Interviewer: The target is an Actinomycetes protein of peptidase inhibitor family I36: MTTTRKEAPRRRLGRLALVSGAALTLFAALPMSSAYADASGTFYYESATAGSQQIVDPPLHQCTLLYHATGASNQTNATARVYFDANCEREWGTLQPGQYSNNFGSKLYSVKFGS

The starting design is a minibinder of 94 residues: GLFSKKRKSLSEENKRAFREFIRELWEREPDQEEVRRQARRAIDFLRANAGPLSEEAEDAVNDIFVYILFKRVSSGASAADLEARVEALFAALQ

In silico complex, binder last:
């Protein structure tokens, strides 16, 4: 006779039995994080503090800081979203490939490339 | 109006803490990722201790942090200019 009551698993018992399982899940995370590709071309911008600047082949989908950008020319193959803040949260607008703005009307602090 | 909306001012103790934090960050010459992270923390700190931020105040915060990053690429960046930017932020909070 073995009366097995339903028992909640111990906090770590199943995980200990699958120690190799936790280690083997690394592949799913790493390939997703390595999905960062670059745009092709150059994002030119004017800086209130640093003069003419450029970002060559900028990373897609990553928030990139701008040194007090006052205007820009997007000569990359990707849409550039430009932001009022340093963390890509308050969008000013976009510059499509080949598009430019001579004066944003404000200093802008970050850009993200890609749709 | 019938009630004046008073903006909470940052206490002198919190101003001193913020100046010290900015000075320490300046000396470390943080990379871009750290600058973005610390800018977010600074905004959260100011909101918690001085209330909602105007666009002018938030811009002043971002200006400080991008200037800190600028030190890495320019011999013209100075602590005096940094301090002036911090004081402009405090003025924008009042």

Where do they meet?

Designer: Mostly on the target's loops. From binder helix 3, Q32, V35 and R36 gather around target L65, while R40 pairs with target E89. From helix 4, V66, L69 and V73 cover target Y67, and D59, N62 and D63 surround target Y109. All the structures and binding effects here are computed predictions, with no laboratory measurement behind them.

Interviewer: What happens with N62->S + F70->Q in the binder?

Designer: It is predicted to bind about as well, so the start remains the current lead. Serine keeps the hydrogen bond to the target's A86 backbone but leaves D85. Glutamine trades the ring's packing against target T49 and A50 for hydrogen bonding to T49 and contact with Y67.

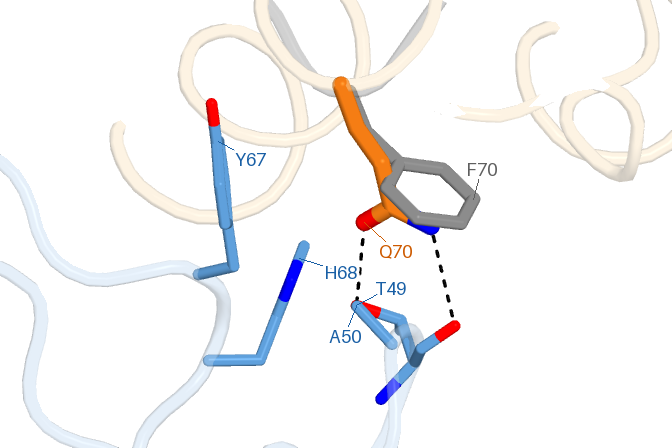
F70->Q, with the old side chain gray, the new one orange, and target T49, A50, Y67 and H68 blue. These views use one predicted model apiece and draw its polar contacts as dashes; the description keeps to bonds found in a majority of the models.

Interviewer: And R36->H + D63->E?

Designer: That variant is predicted to bind worse. Arginine reaches target C63, L65, A86 and N87, whereas histidine touches only C63. Glutamate still engages target H68, K107 and Y109, so histidine may be the costlier change, though neither is tested alone.

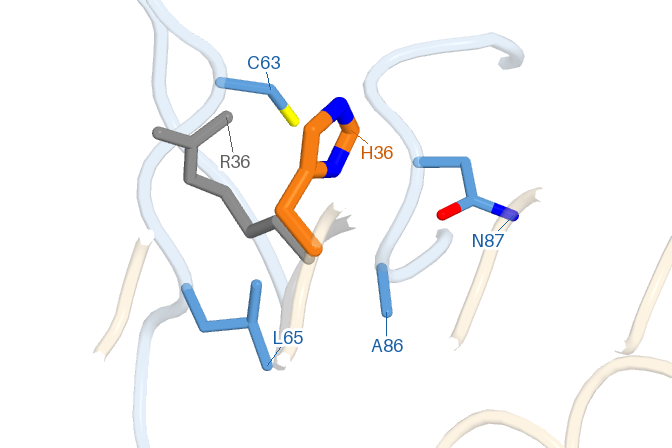
R36->H beside target C63, L65, A86 and N87, with the old binder overlaid on the new pose.

Interviewer: How about D59->G + V73->A?

Designer: It is predicted to bind far worse, and has no reliable placement on the target. Glycine cannot supply aspartate's hydrogen bond to target Y109 and may loosen helix 4, while alanine offers target Y67 less surface than valine.

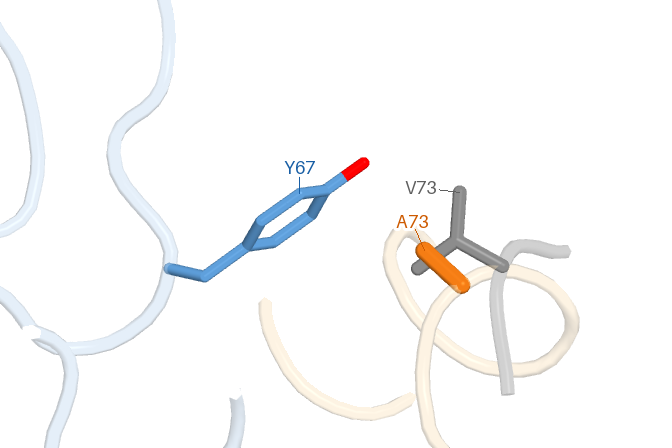
V73->A near target Y67, with the variant superposed on the earlier pose.

Interviewer: What does D63->E + R85->H do?

Designer: The prediction is that it binds worse. Replacing R85 on helix 5 removes a positive charge near target K107, which sounds helpful, but lengthening D63 could disturb its bonds to target H68 and K107. The new contacts are too uncertain to tell.

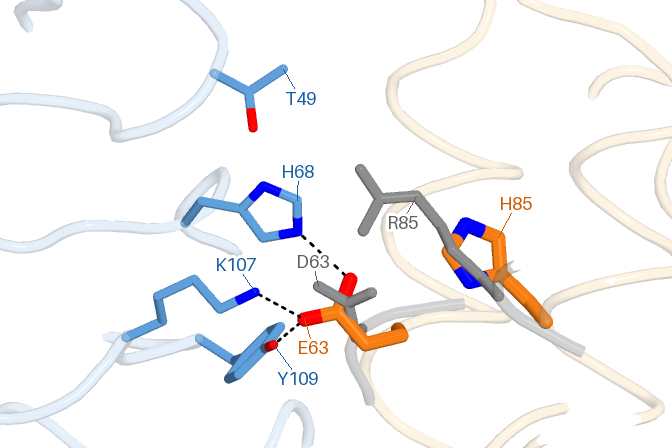
D63->E + R85->H with target T49, H68, K107 and Y109.

Interviewer: And Q32->E + D63->L?

Designer: This too is predicted to bind worse, with no clear docking arrangement. Glutamate cannot donate a hydrogen bond to the target's L65 backbone as glutamine can, and leucine cannot reproduce aspartate's polar bonds to target H68 and K107. Either loss might matter.

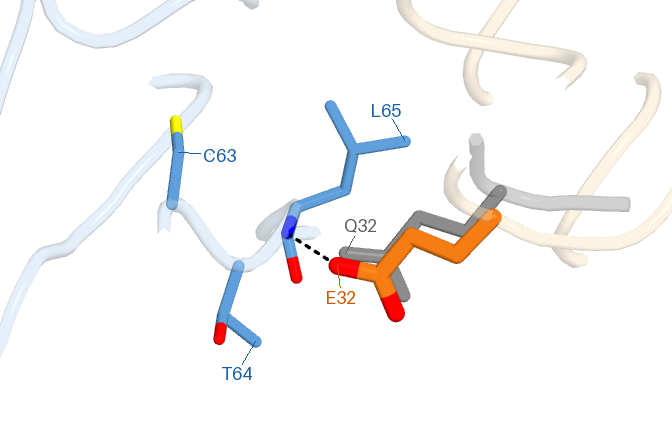
Q32->E beside target C63, T64 and L65.

Interviewer: What about R36->L + D63->G?

Designer: Predicted binding is much worse. The geometry is unresolved, but these side chains cannot make arginine's hydrogen bond to target C63 or aspartate's salt bridge to target K107, so both helices may lose their grip.

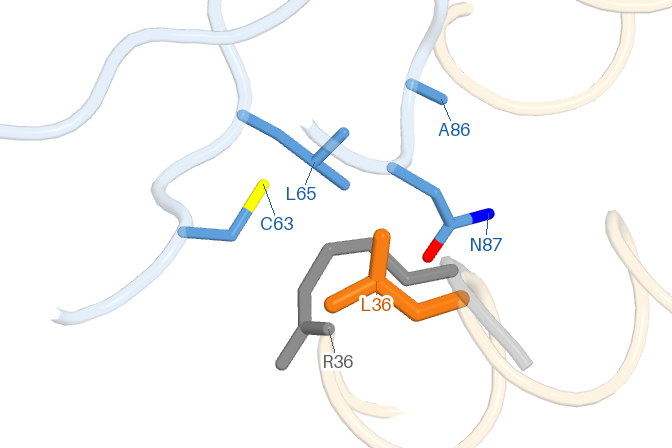
R36->L placed on the earlier pose, among target C63, L65, A86 and N87.

Interviewer: How does Q32->L + V73->L fare?

Designer: It is predicted to bind far worse, and its position is uncertain. Leucine at 32 forfeits the hydrogen bond to the target's L65 backbone, and at 73 it may fit target Y67 less neatly than valine.

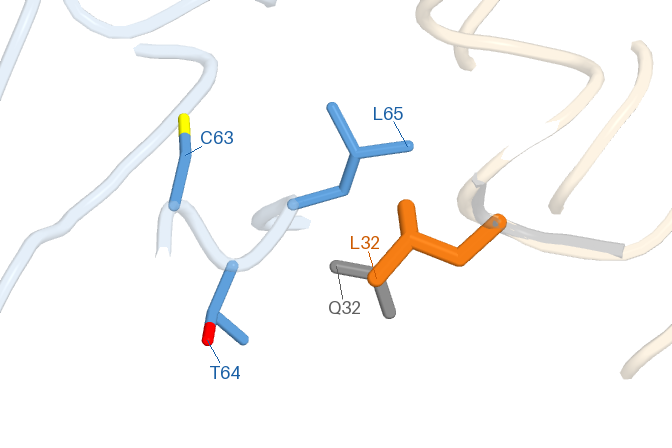
Q32->L placed on the earlier pose, beside target C63, T64 and L65.

Interviewer: And R36->I + D59->E?

Designer: This pair is predicted to bind better and becomes the current lead. Isoleucine gives up the hydrogen bond to target C63 but still rests against C63, L65 and N87, a partly nonpolar patch. Glutamate keeps the bond to target Y109 and, being longer, reaches target K107 for a salt bridge. Either mutation could supply the gain.

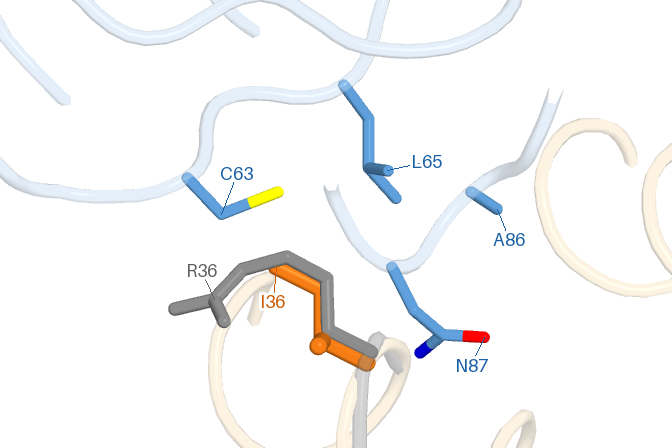
R36->I among target C63, L65, A86 and N87, with the old binder overlaid on the new pose.

Interviewer: What does N62->S + F70->Q do on this background?

Designer: Now it is predicted to bind far worse, without a dependable pose. In the current lead, F70 lies against target A22, L66 and Y67, a greasier setting than before, which may suit glutamine poorly. Serine could also thin the packing around target D85. The same mutations can behave differently once their surroundings change.

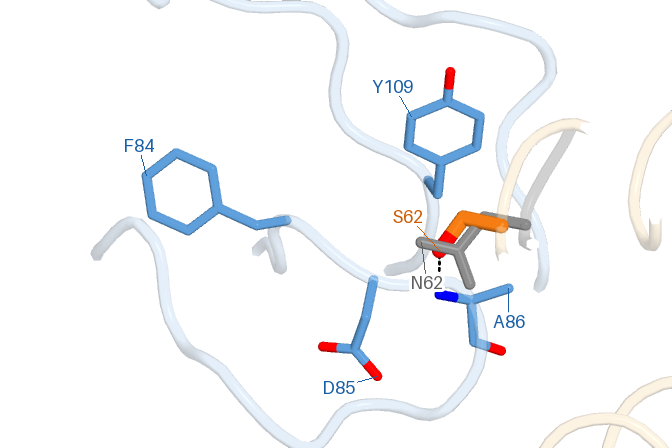
N62->S with target F84, D85, A86 and Y109.

Interviewer: And E58->Q + N62->E?

Designer: The variant is predicted to bind much worse. Its contacts cannot be trusted, but glutamine removes the charge that pairs with target R90, while glutamate puts a negative charge where asparagine touches target D85. Both look electrostatically unfavorable.

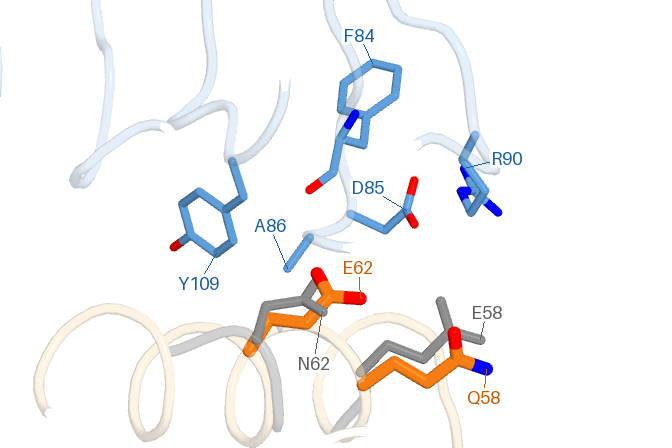
E58->Q + N62->E with target D85, A86, R90 and Y109.

Interviewer: What about Q32->M + V66->Y?

Designer: Far worse binding is predicted, with no settled arrangement. Methionine lacks the amide that bonds to target L65, and tyrosine may be too bulky for valine's place against target Y67 and Y109.

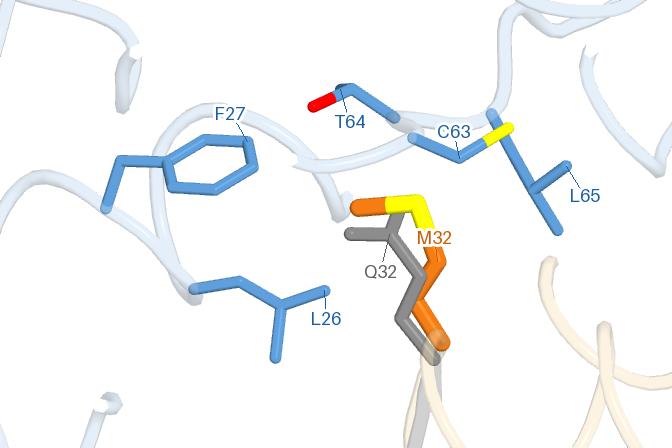
Q32->M superposed on the earlier pose, near target L26, T64 and L65.

Interviewer: And Q32->L + R40->Y?

Designer: It is also predicted to bind far worse. Although the placement is doubtful, the chemistry suggests that helix 3 loses both its hydrogen bond to target L65 and its salt bridge to target E89.

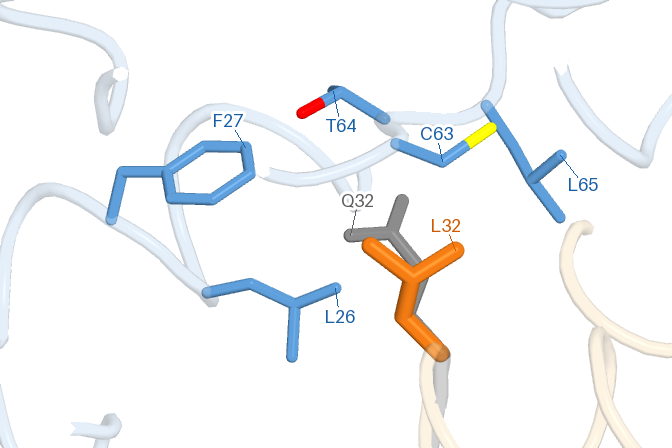
Q32->L superposed on the earlier pose, near target L26, T64 and L65.

Interviewer: How about Q32->Y + F70->Y?

Designer: Again, predicted binding is much worse and the pose unreliable. A ring at 32 may crowd target T64 and L65, while the added hydroxyl at 70 could disturb packing against target L66 and Y67.

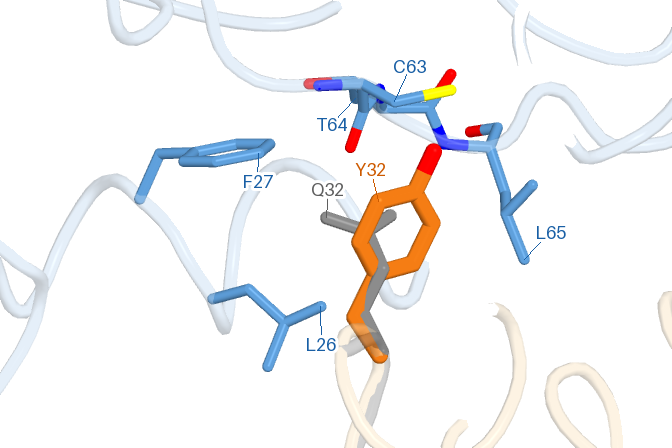
Q32->Y placed on the earlier pose, with target L26, T64 and L65.

Interviewer: And Q32->E + F70->Q?

Designer: That combination is predicted to bind far worse. No convincing complex emerges, so I can only infer a cost from removing a donor for the target's L65 backbone together with the ring that covers its L66 and Y67.

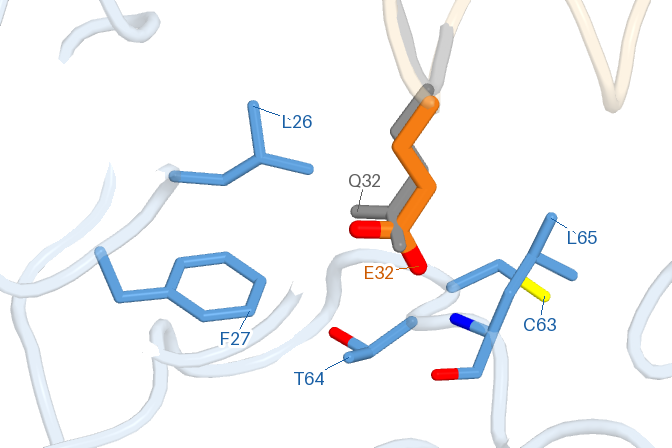
Q32->E placed on the earlier pose, with target L26, T64 and L65.

Interviewer: What comes of R41->E + V73->Q?

Designer: It is predicted to bind far better, and both mutations join the current lead. The contacts do not explain it. Position 41, on helix 3, has no consistent target partner before or after. At 73, valine's contact with target G21 gives way to glutamine grazing target A50 and Q53. An effect on the binder's charge or fold is possible, but speculative.

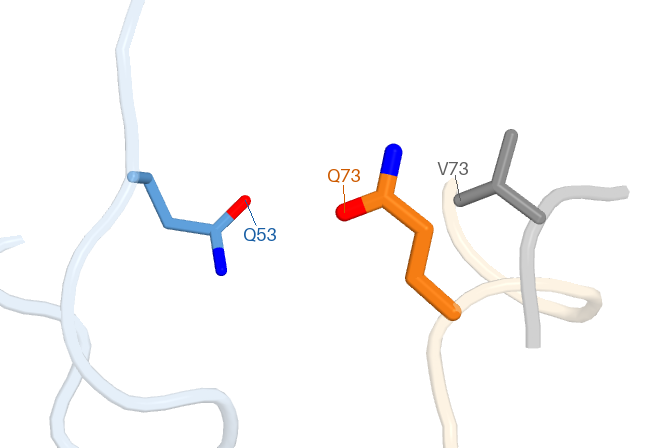
V73->Q near target Q53, with the old binder overlaid on the new pose.

Interviewer: And F70->Y + S74->D?

Designer: This variant is predicted to bind much worse. Tyrosine gains a hydrogen bond to the target's L65 backbone but loses phenylalanine's contact with L66. Aspartate, in a binder loop, keeps serine's bond to target Y67. Perhaps stripping water from these more polar groups costs more than their contacts repay.

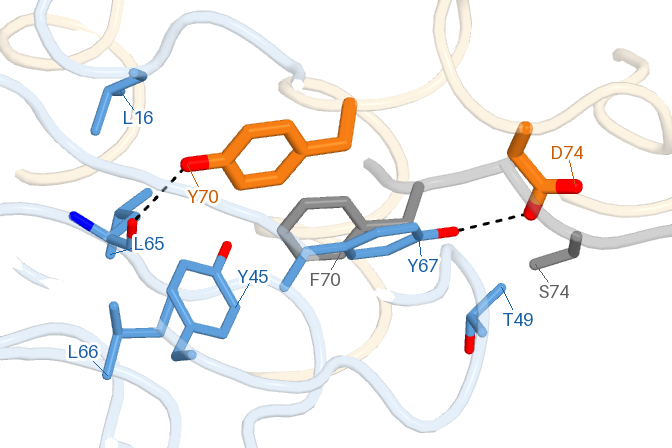
F70->Y + S74->D with target residues including L65, L66 and Y67.

Interviewer: What about N62->Q + L69->A?

Designer: Predicted binding is essentially unchanged, so neither is kept. Glutamine preserves the hydrogen bond to target A86, while alanine only brushes target L65, where leucine sits against it. A salt bridge gained between binder D63 and target K107 may compensate.

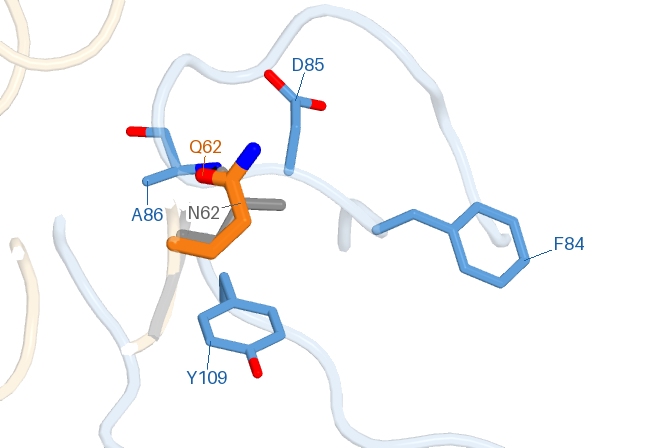
N62->Q beside target F84, D85, A86 and Y109.

Interviewer: And V35->M + E59->V?

Designer: The pair is predicted to bind far worse. Methionine fails to hold valine's contact with target L65. At 59, valine loses the salt bridge to target K107 and the hydrogen bond to target Y109. Binder D63 picks up those bonds, apparently without making up the difference.

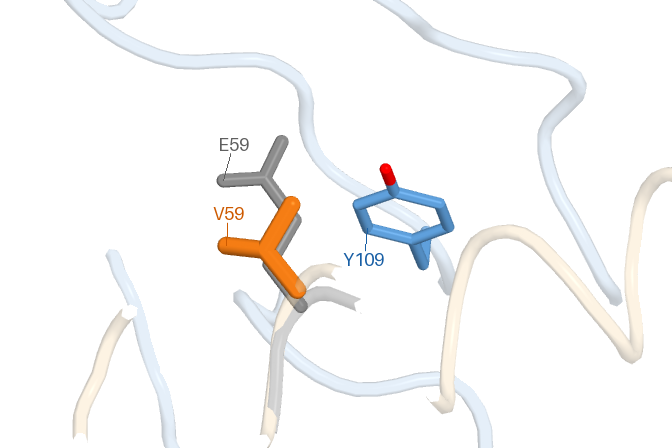
E59->V beside target Y109, with the old binder overlaid on the new pose.

Interviewer: How does E33->Q + N62->S fare?

Designer: It is predicted to bind better and becomes the current lead. On helix 3, E33 has no regular partner, whereas glutamine, which can donate a hydrogen bond, engages the target's C63 backbone. Serine retains asparagine's contacts with target D85, A86 and Y109. The new bond is a plausible contributor, but the two mutations are not separated.

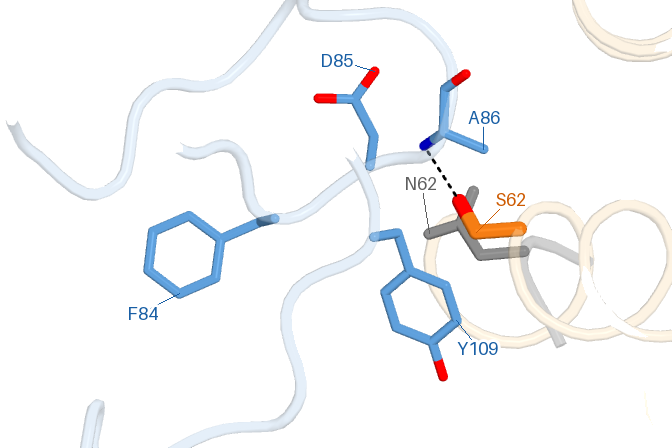
N62->S beside target F84, D85, A86 and Y109.

Interviewer: Which design is best overall?

Designer: That one, which is predicted to bind far better than the start, with a confidently modelled interface. It carries E33->Q + R36->I + R41->E + D59->E + N62->S + V73->Q, and its sequence is: GLFSKKRKSLSEENKRAFREFIRELWEREPDQQEVIRQAREAIDFLRANAGPLSEEAEEAVSDIFVYILFKRQSSGASAADLEARVEALFAALQ

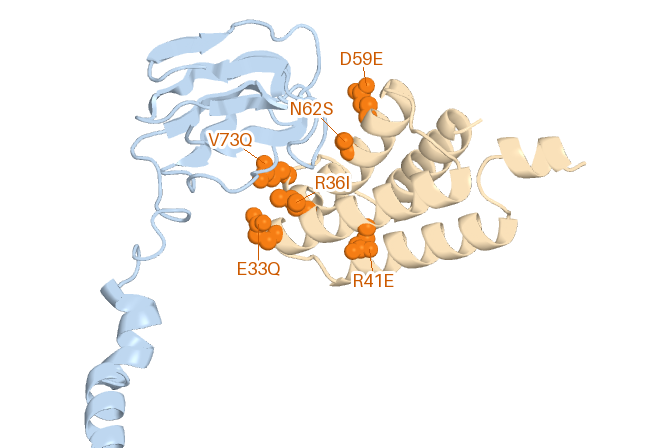
The final complex, with the target pale blue, the binder pale orange, and side chains that differ from the start as orange spheres.

Interviewer: So what does this target want from a binder?

Designer: On helix 3, the predictions favor glutamines at 32 and 33 to bond with the target's backbone at L65 and C63, compact hydrophobic residues at 35 and 36 against target L65, and a positive charge at 40 facing target E89.

On helix 4, they favor glutamates at 55 and 58 for target R90, and at 59 for target K107 and Y109. Position 62 suits a neutral polar side chain that bonds to target A86, and 63 suits aspartate beside target H68. Binder V66 and F70 provide nonpolar cover for target Y67, while 69 seems more forgiving. Binder E41 and Q73 are favored as a pair, for unclear reasons.

The predictions argue against replacing binder Q32 or D63, removing the acid at 59, adding bulk at 35 or 66, placing an acid at 62, or making 70 polar once it lies against target L66. Because every variant changes two residues, each of these preferences is an inference from paired mutations.